Interviewer: An arginine stands out on a helix of the target, bacterial muconolactone Delta-isomerase, with a second arginine one turn away. How does this small, two-helix binder meet them?

The target sequence is MEFLVFMELTKTIEGGSKKEVVLREQERLRSRQLSEKGVLLRLWRVPGRRANWGIWNANSCDELHDAIVSLPLFHYMTITVHPLASHPNDPIPLYSGAGK

The starting binder is SDEEFIRMLEALIDALERSIKETRETIKILKEEYEENKGTEEGEEIKAAIEKLEERVEEDIRVLREVMELLEEAKREQ

Computed backbone of the complex, before any changes:
């Protein structure tokens, strides 16, 4: 199943800029792990905002939730999830590299 | 606490060093496969993968330097 996920960093990270640097690097490495597992398929920067849109792949809402909350920055973000169903007029086969 | 932050920095350094080492090993293997597939579509895909992994190593090294500086600073303030 694919999900369109919006994430925005909306909360202040206490502990100063040094803690933020560490959390951001931990986030980058965790995102890499999720990508290698086929869970995080795509990410786009929203221009001018500390936000992204992503295509996520999980077998259930529970699996998606566990993946999202495993992000080091989870507690500092506002996140919106849009489940996606297959569309009969989709010109690209579903689940085959999702717009690579 | 200062001790917890230092442990976070040390864990991140370990993760970065492992990532760099493993990525360099993968690059070495891919470079050999590239030589066997020169002039083919598969060879071009391998070359693109190598370039992406080299960018990953460069980024991890840059971050590693920054985190090591943060660790030194944190230990001096203990």
């Amino acid at each position: 199943m694919e999900f369109l996920v919006f994430m925005e960093l909306t909360k202040t990270i206490e502990g100063g800029s040094k803690k933020e640097v560490v959390l951001r690097e931990q986030e980058r490495l965790r995102s890499r792990q999720l990508s290698e597992k086929g869970v995080l398929l795509r990410l786009w920067r929203v221009p001018g905002r500390r936000a992204n849109w992503g295509i996520w792949n999980a077998n259930s809402c529970d699996e998606l939730h566990d993946a999202i909350v495993s992000l080091p920055l989870f507690h500092y973000m506002t996140i919106t999830v849009h489940p996606l169903a297959s569309h009969p007029n989709d010109p690209i086969p579903l689940y085959s590299g999702a717009g690579k | 606490s200062d001790e917890e932050f230092i442990r976070m920095l040390e864990a991140l350094i370990d993760a970065l060093e492992r990532s760099i080492k493993e990525t360099r090993e993968t690059i070495k293997i891919l470079k050999e496969e590239y030589e066997e597939n020169k002039g083919t579509e598969e060879g071009e895909e391998i070359k693109a993968a190598i370039e992406k992994l080299e960018e990953r190593v460069e980024e991890d090294i840059r971050v590693l330097r920054e985190v090591m500086e943060l660790l030194e600073e944190a230990k001096r303030e203990q």

Designer: The binder's D60 forms salt bridges with both, the target's R32 and R28. Further along, the binder's first helix lays nonpolar side chains against the target's V22, and its second reaches the target's K18. All structures and outcomes here are computed, and no experiment backs them.

Interviewer: Take the binder changes L12M+D60N first. L12 rests against the target's V22 and E25, and D60 holds the arginines.

Designer: This candidate underperforms the start in silico, with no reliable placement on the target. Asparagine keeps aspartate's shape but lacks its charge, a plausible cause, though methionine may contribute.

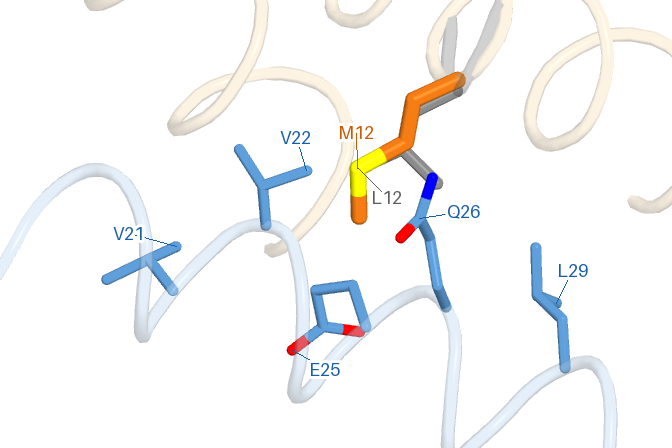
L12M near the target's V22 and E25, overlaid on the earlier pose, with the old side chain gray, the new orange and target residues blue. In every panel, a dashed line is a polar contact in that particular model; the discussion ignores those that don't recur across predictions.

Interviewer: What about R56Q+D60Y? R56 pairs with the target's E36 and lies against R32, despite their like charges.

Designer: It underperforms too, and its position is uncertain. Neither replacement can form a salt bridge, which may outweigh any relief from repulsion.

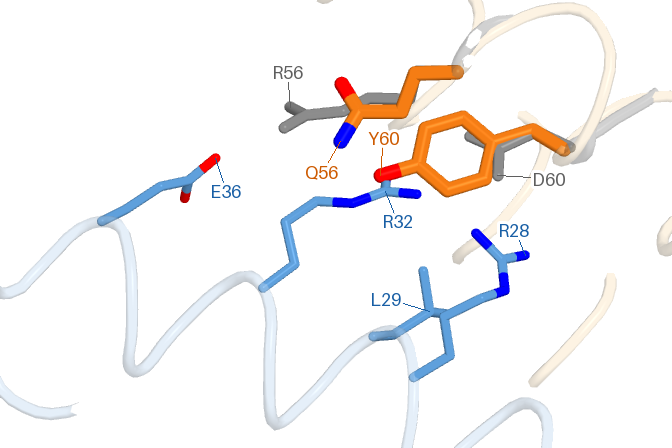
R56Q+D60Y, overlaid on the earlier pose, near the target's R28, R32 and E36.

Interviewer: Next is F5L+D60T+E73K. F5 touches the target's K18 and V22, and E73 pairs with that same lysine.

Designer: The starting design comes out ahead, and this one finds no dependable pose. Both acids are gone and a lysine would face the target's K18, so charge is a likely problem.

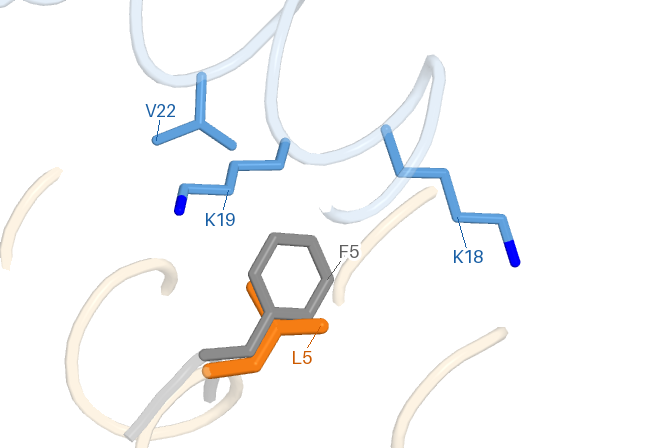
F5L, overlaid on the earlier pose, near the target's K18, K19 and V22.

Interviewer: And A15V+D60S, where A15 only grazes the target's L29?

Designer: It underperforms in silico, without a clear docking position. Serine cannot balance the arginines' charge, and valine is less suited to a helix than alanine. Either could matter.

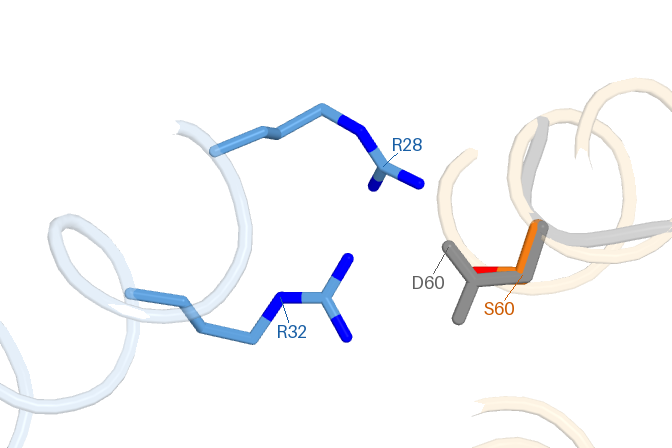
D60S, overlaid on the earlier pose, near the target's R28 and R32.

Interviewer: F5Q+L12N+E73D changes two residues touching the target's V22, plus the partner of its K18.

Designer: That also falls short of the start, with no trustworthy pose. Polar amides are probably poor cover for a valine, and the shorter acid may reach the lysine less easily.

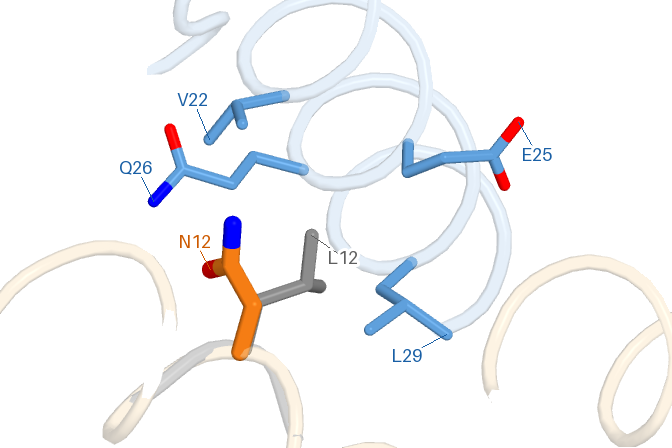
L12N, overlaid on the earlier pose, near the target's V22, E25 and Q26.

Interviewer: How about M8I+R56Y+L70Y? M8 contacts the target's V22, R56 its R32 and E36, and L70 its K18.

Designer: It performs about level, so the start remains the running best. Y70 reaches the target's V21 as well as K18, and Y56 lies against R32. But I8 only brushes V22 and Q26, the binder's F5, L9 and L12 lose some contact, and its E59 nears the target's like-charged E25. Gains and losses may cancel.

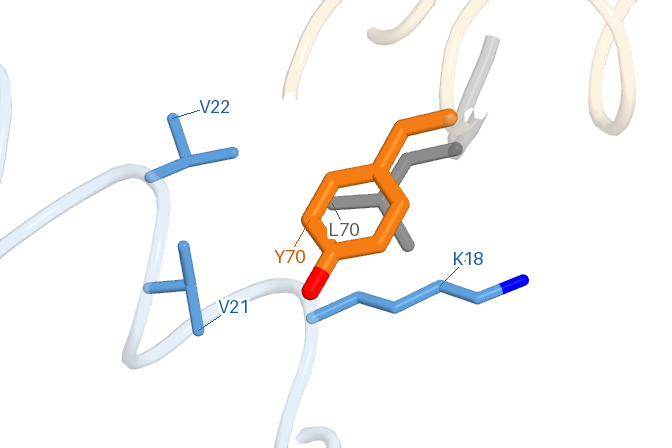
L70Y beside the target's K18, V21 and V22.

Interviewer: L12E+A15F replaces the leucine on the target's V22 and E25, and the alanine near its L29.

Designer: The pair underperforms, and the model cannot place it with confidence. Glutamate would bring negative charge beside the target's E25, while phenylalanine may crowd the interface.

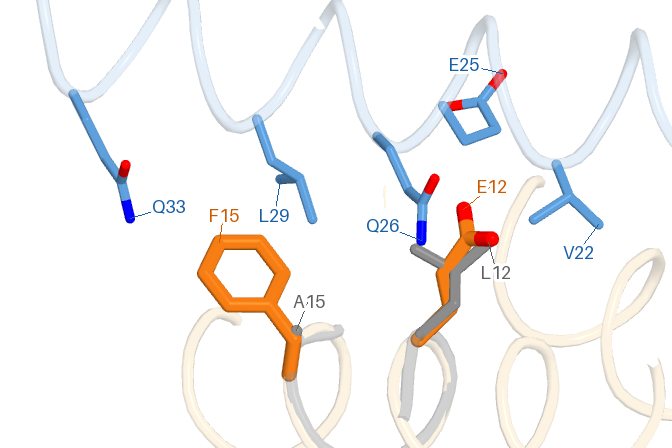
L12E+A15F, overlaid on the earlier pose, near the target's V22, E25 and L29.

Interviewer: Then S19R+E77A. S19 hydrogen-bonds to the target's R32, and E77 scarcely meets its K18.

Designer: Again the candidate underperforms in silico, and no firm pose emerges. I suspect the large positive side chain beside R32, although the alanine is not tested separately.

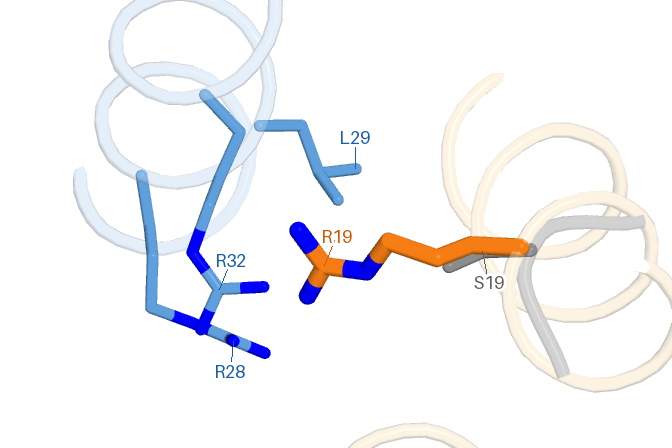
S19R near the target's R28, L29 and R32.

Interviewer: E59S+D60E alters neighbouring acids. E59 lies against the target's R28 and forms a salt bridge with it.

Designer: This roughly matches the running best and is not kept. S59 makes no lasting contact, and the binder's L9 slips off the target's V22. However, E60 bridges both arginines and lies along R28, perhaps compensating. Either acid seems workable at 60.

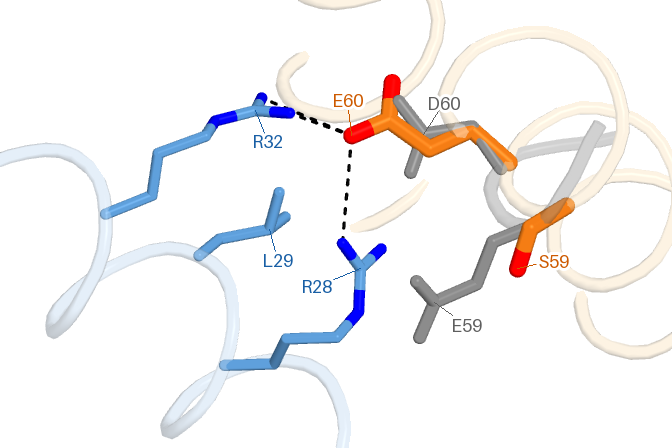
E59S+D60E beside the target's R28, L29 and R32.

Interviewer: What happens with F5S+D60G+L70H, covering contacts with the target's V22, K18 and both arginines?

Designer: It underperforms, with no settled position. It gives up nonpolar surface and an acid, and glycine tends to loosen helices, so the cause cannot be narrowed down.

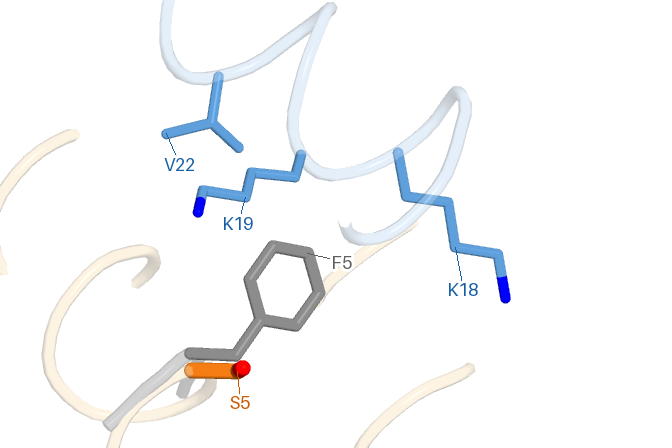
F5S, overlaid on the earlier pose, near the target's K18, K19 and V22.

Interviewer: Now R56N+L70F, at the arginine beside the target's R32 and the leucine on its K18.

Designer: This outperforms the start in silico and becomes the running best. N56 still touches R32, without the repulsion, and F70 spans the target's K18 and V21. Together these apparently outweigh losing the bridge to E36 and the binder's L9 contact with V22, and bringing its E59 near the target's E25. The earlier tyrosines make similar contacts yet only tie, possibly because M8I accompanies them.

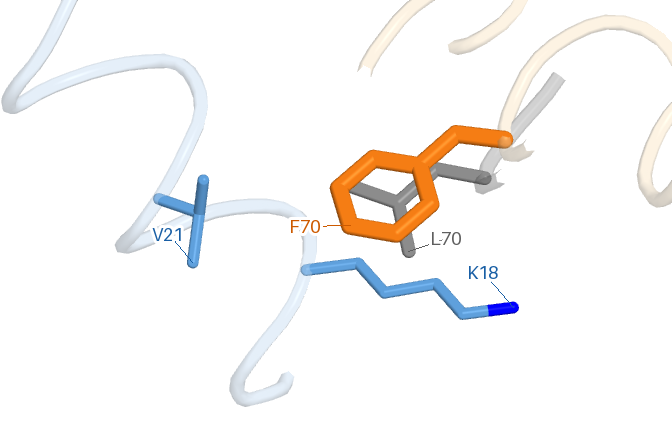
L70F beside the target's K18 and V21.

Interviewer: From that design, D60E+F70E changes the arginines' partner and the ring on the target's K18 and V21.

Designer: It underperforms by a wide margin and has no credible pose. Since E60 is tolerated alongside E59S, suspicion falls on F70E. Even beside a lysine, this spot seems to need nonpolar bulk.

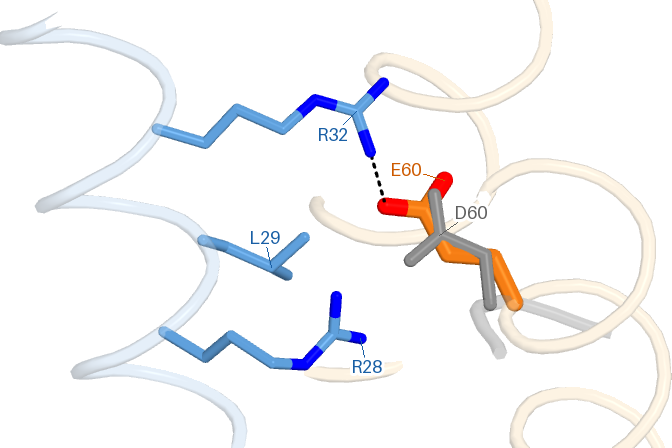
D60E near the target's R28, L29 and R32.

Interviewer: E41R+E42L involves binder residues with no regular target contact. How does it fare?

Designer: About the same as the running best, which stays. Neither new side chain engages the target steadily, consistent with the flat result.

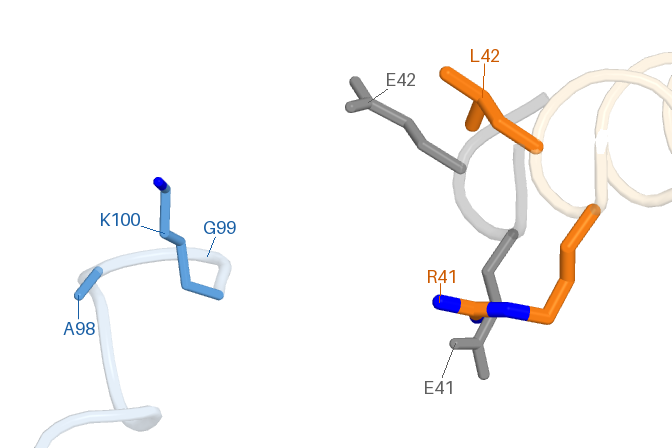
E41R+E42L with the target's A98, G99 and K100.

Interviewer: And L53R+E66Q? L53 makes no stable contact, and E66 just skims the target's V21.

Designer: The candidate outperforms in silico, so both changes carry forward. R53 stays off the target and Q66 still only skims V21. The contacts do not explain the gain.

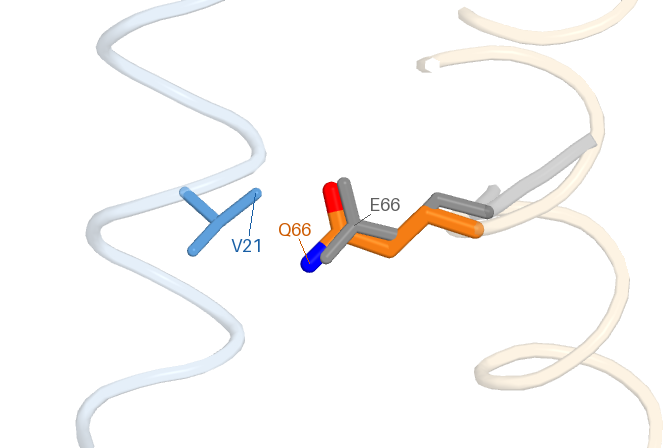
E66Q beside the target's V21.

Interviewer: Consider E17K+K21A+V63A. The binder's E17 and K21 have no consistent contact, while V63 sits against the target's E25.

Designer: It outperforms the running best and replaces it. K17 and A21 remain off the interface, A63 keeps touching E25, and the binder's E59 is no longer close to that like charge. Less repulsion or alanine's preference for helices could help, but no single change can take credit.

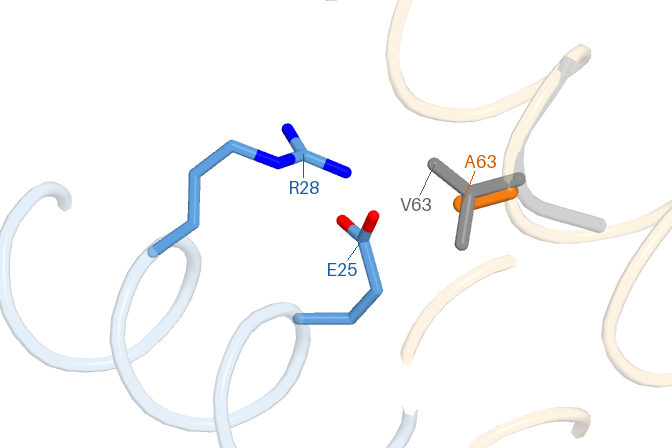
V63A beside the target's E25 and R28.

Interviewer: What about F5R+T23S? F5 now touches the target's K18, K19 and V22, and T23 lightly meets its R32.

Designer: In silico it underperforms, so neither change stays. Both new residues lack steady contact. Arginine probably suits the two lysines and the valine poorly, compared with a ring that can lie across their carbon atoms.

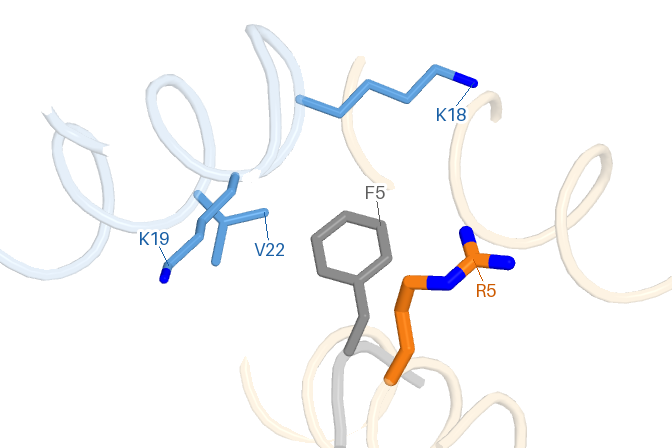
F5R near the target's K18, K19 and V22.

Interviewer: Which design is best overall?

Designer: The one combining R56N+L70F, L53R+E66Q and E17K+K21A+V63A. It far outperforms the start in silico, with a confidently predicted interface.

Its sequence is SDEEFIRMLEALIDALKRSIAETRETIKILKEEYEENKGTEEGEEIKAAIEKREENVEEDIRALRQVMEFLEEAKREQ

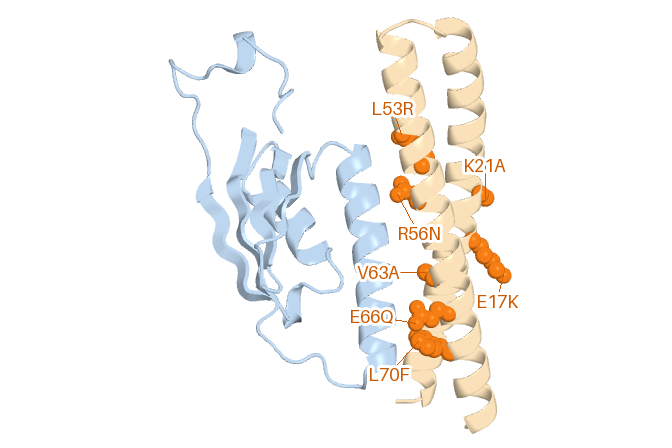
The final complex, with the target pale blue, the binder pale orange and side chains differing from the start as orange spheres.

Interviewer: So what does this target want from a binder?

Designer: The predictions favor nonpolar packing along its helix, with acids facing its positive charges. The binder's F5, M8 and L12 cover the target's V22, L16 meets its L29, and an aromatic ring at binder position 70 spans its K18 and V21.

An acid at binder position 60 pairs with the target's R28 and R32, supported by E59, while the binder's E73 pairs with K18. Near the target's R32, the favored binder residues are neutral: S19 for a hydrogen bond and N56 for packing. A small alanine at 63 suffices against the target's E25.

Avoid removing the negative charge at 60, placing charged or small polar residues at 5, 12 or 70, or adding positive charge at 19 or 73. Because every candidate combines changes, these preferences remain inferences from the predictions.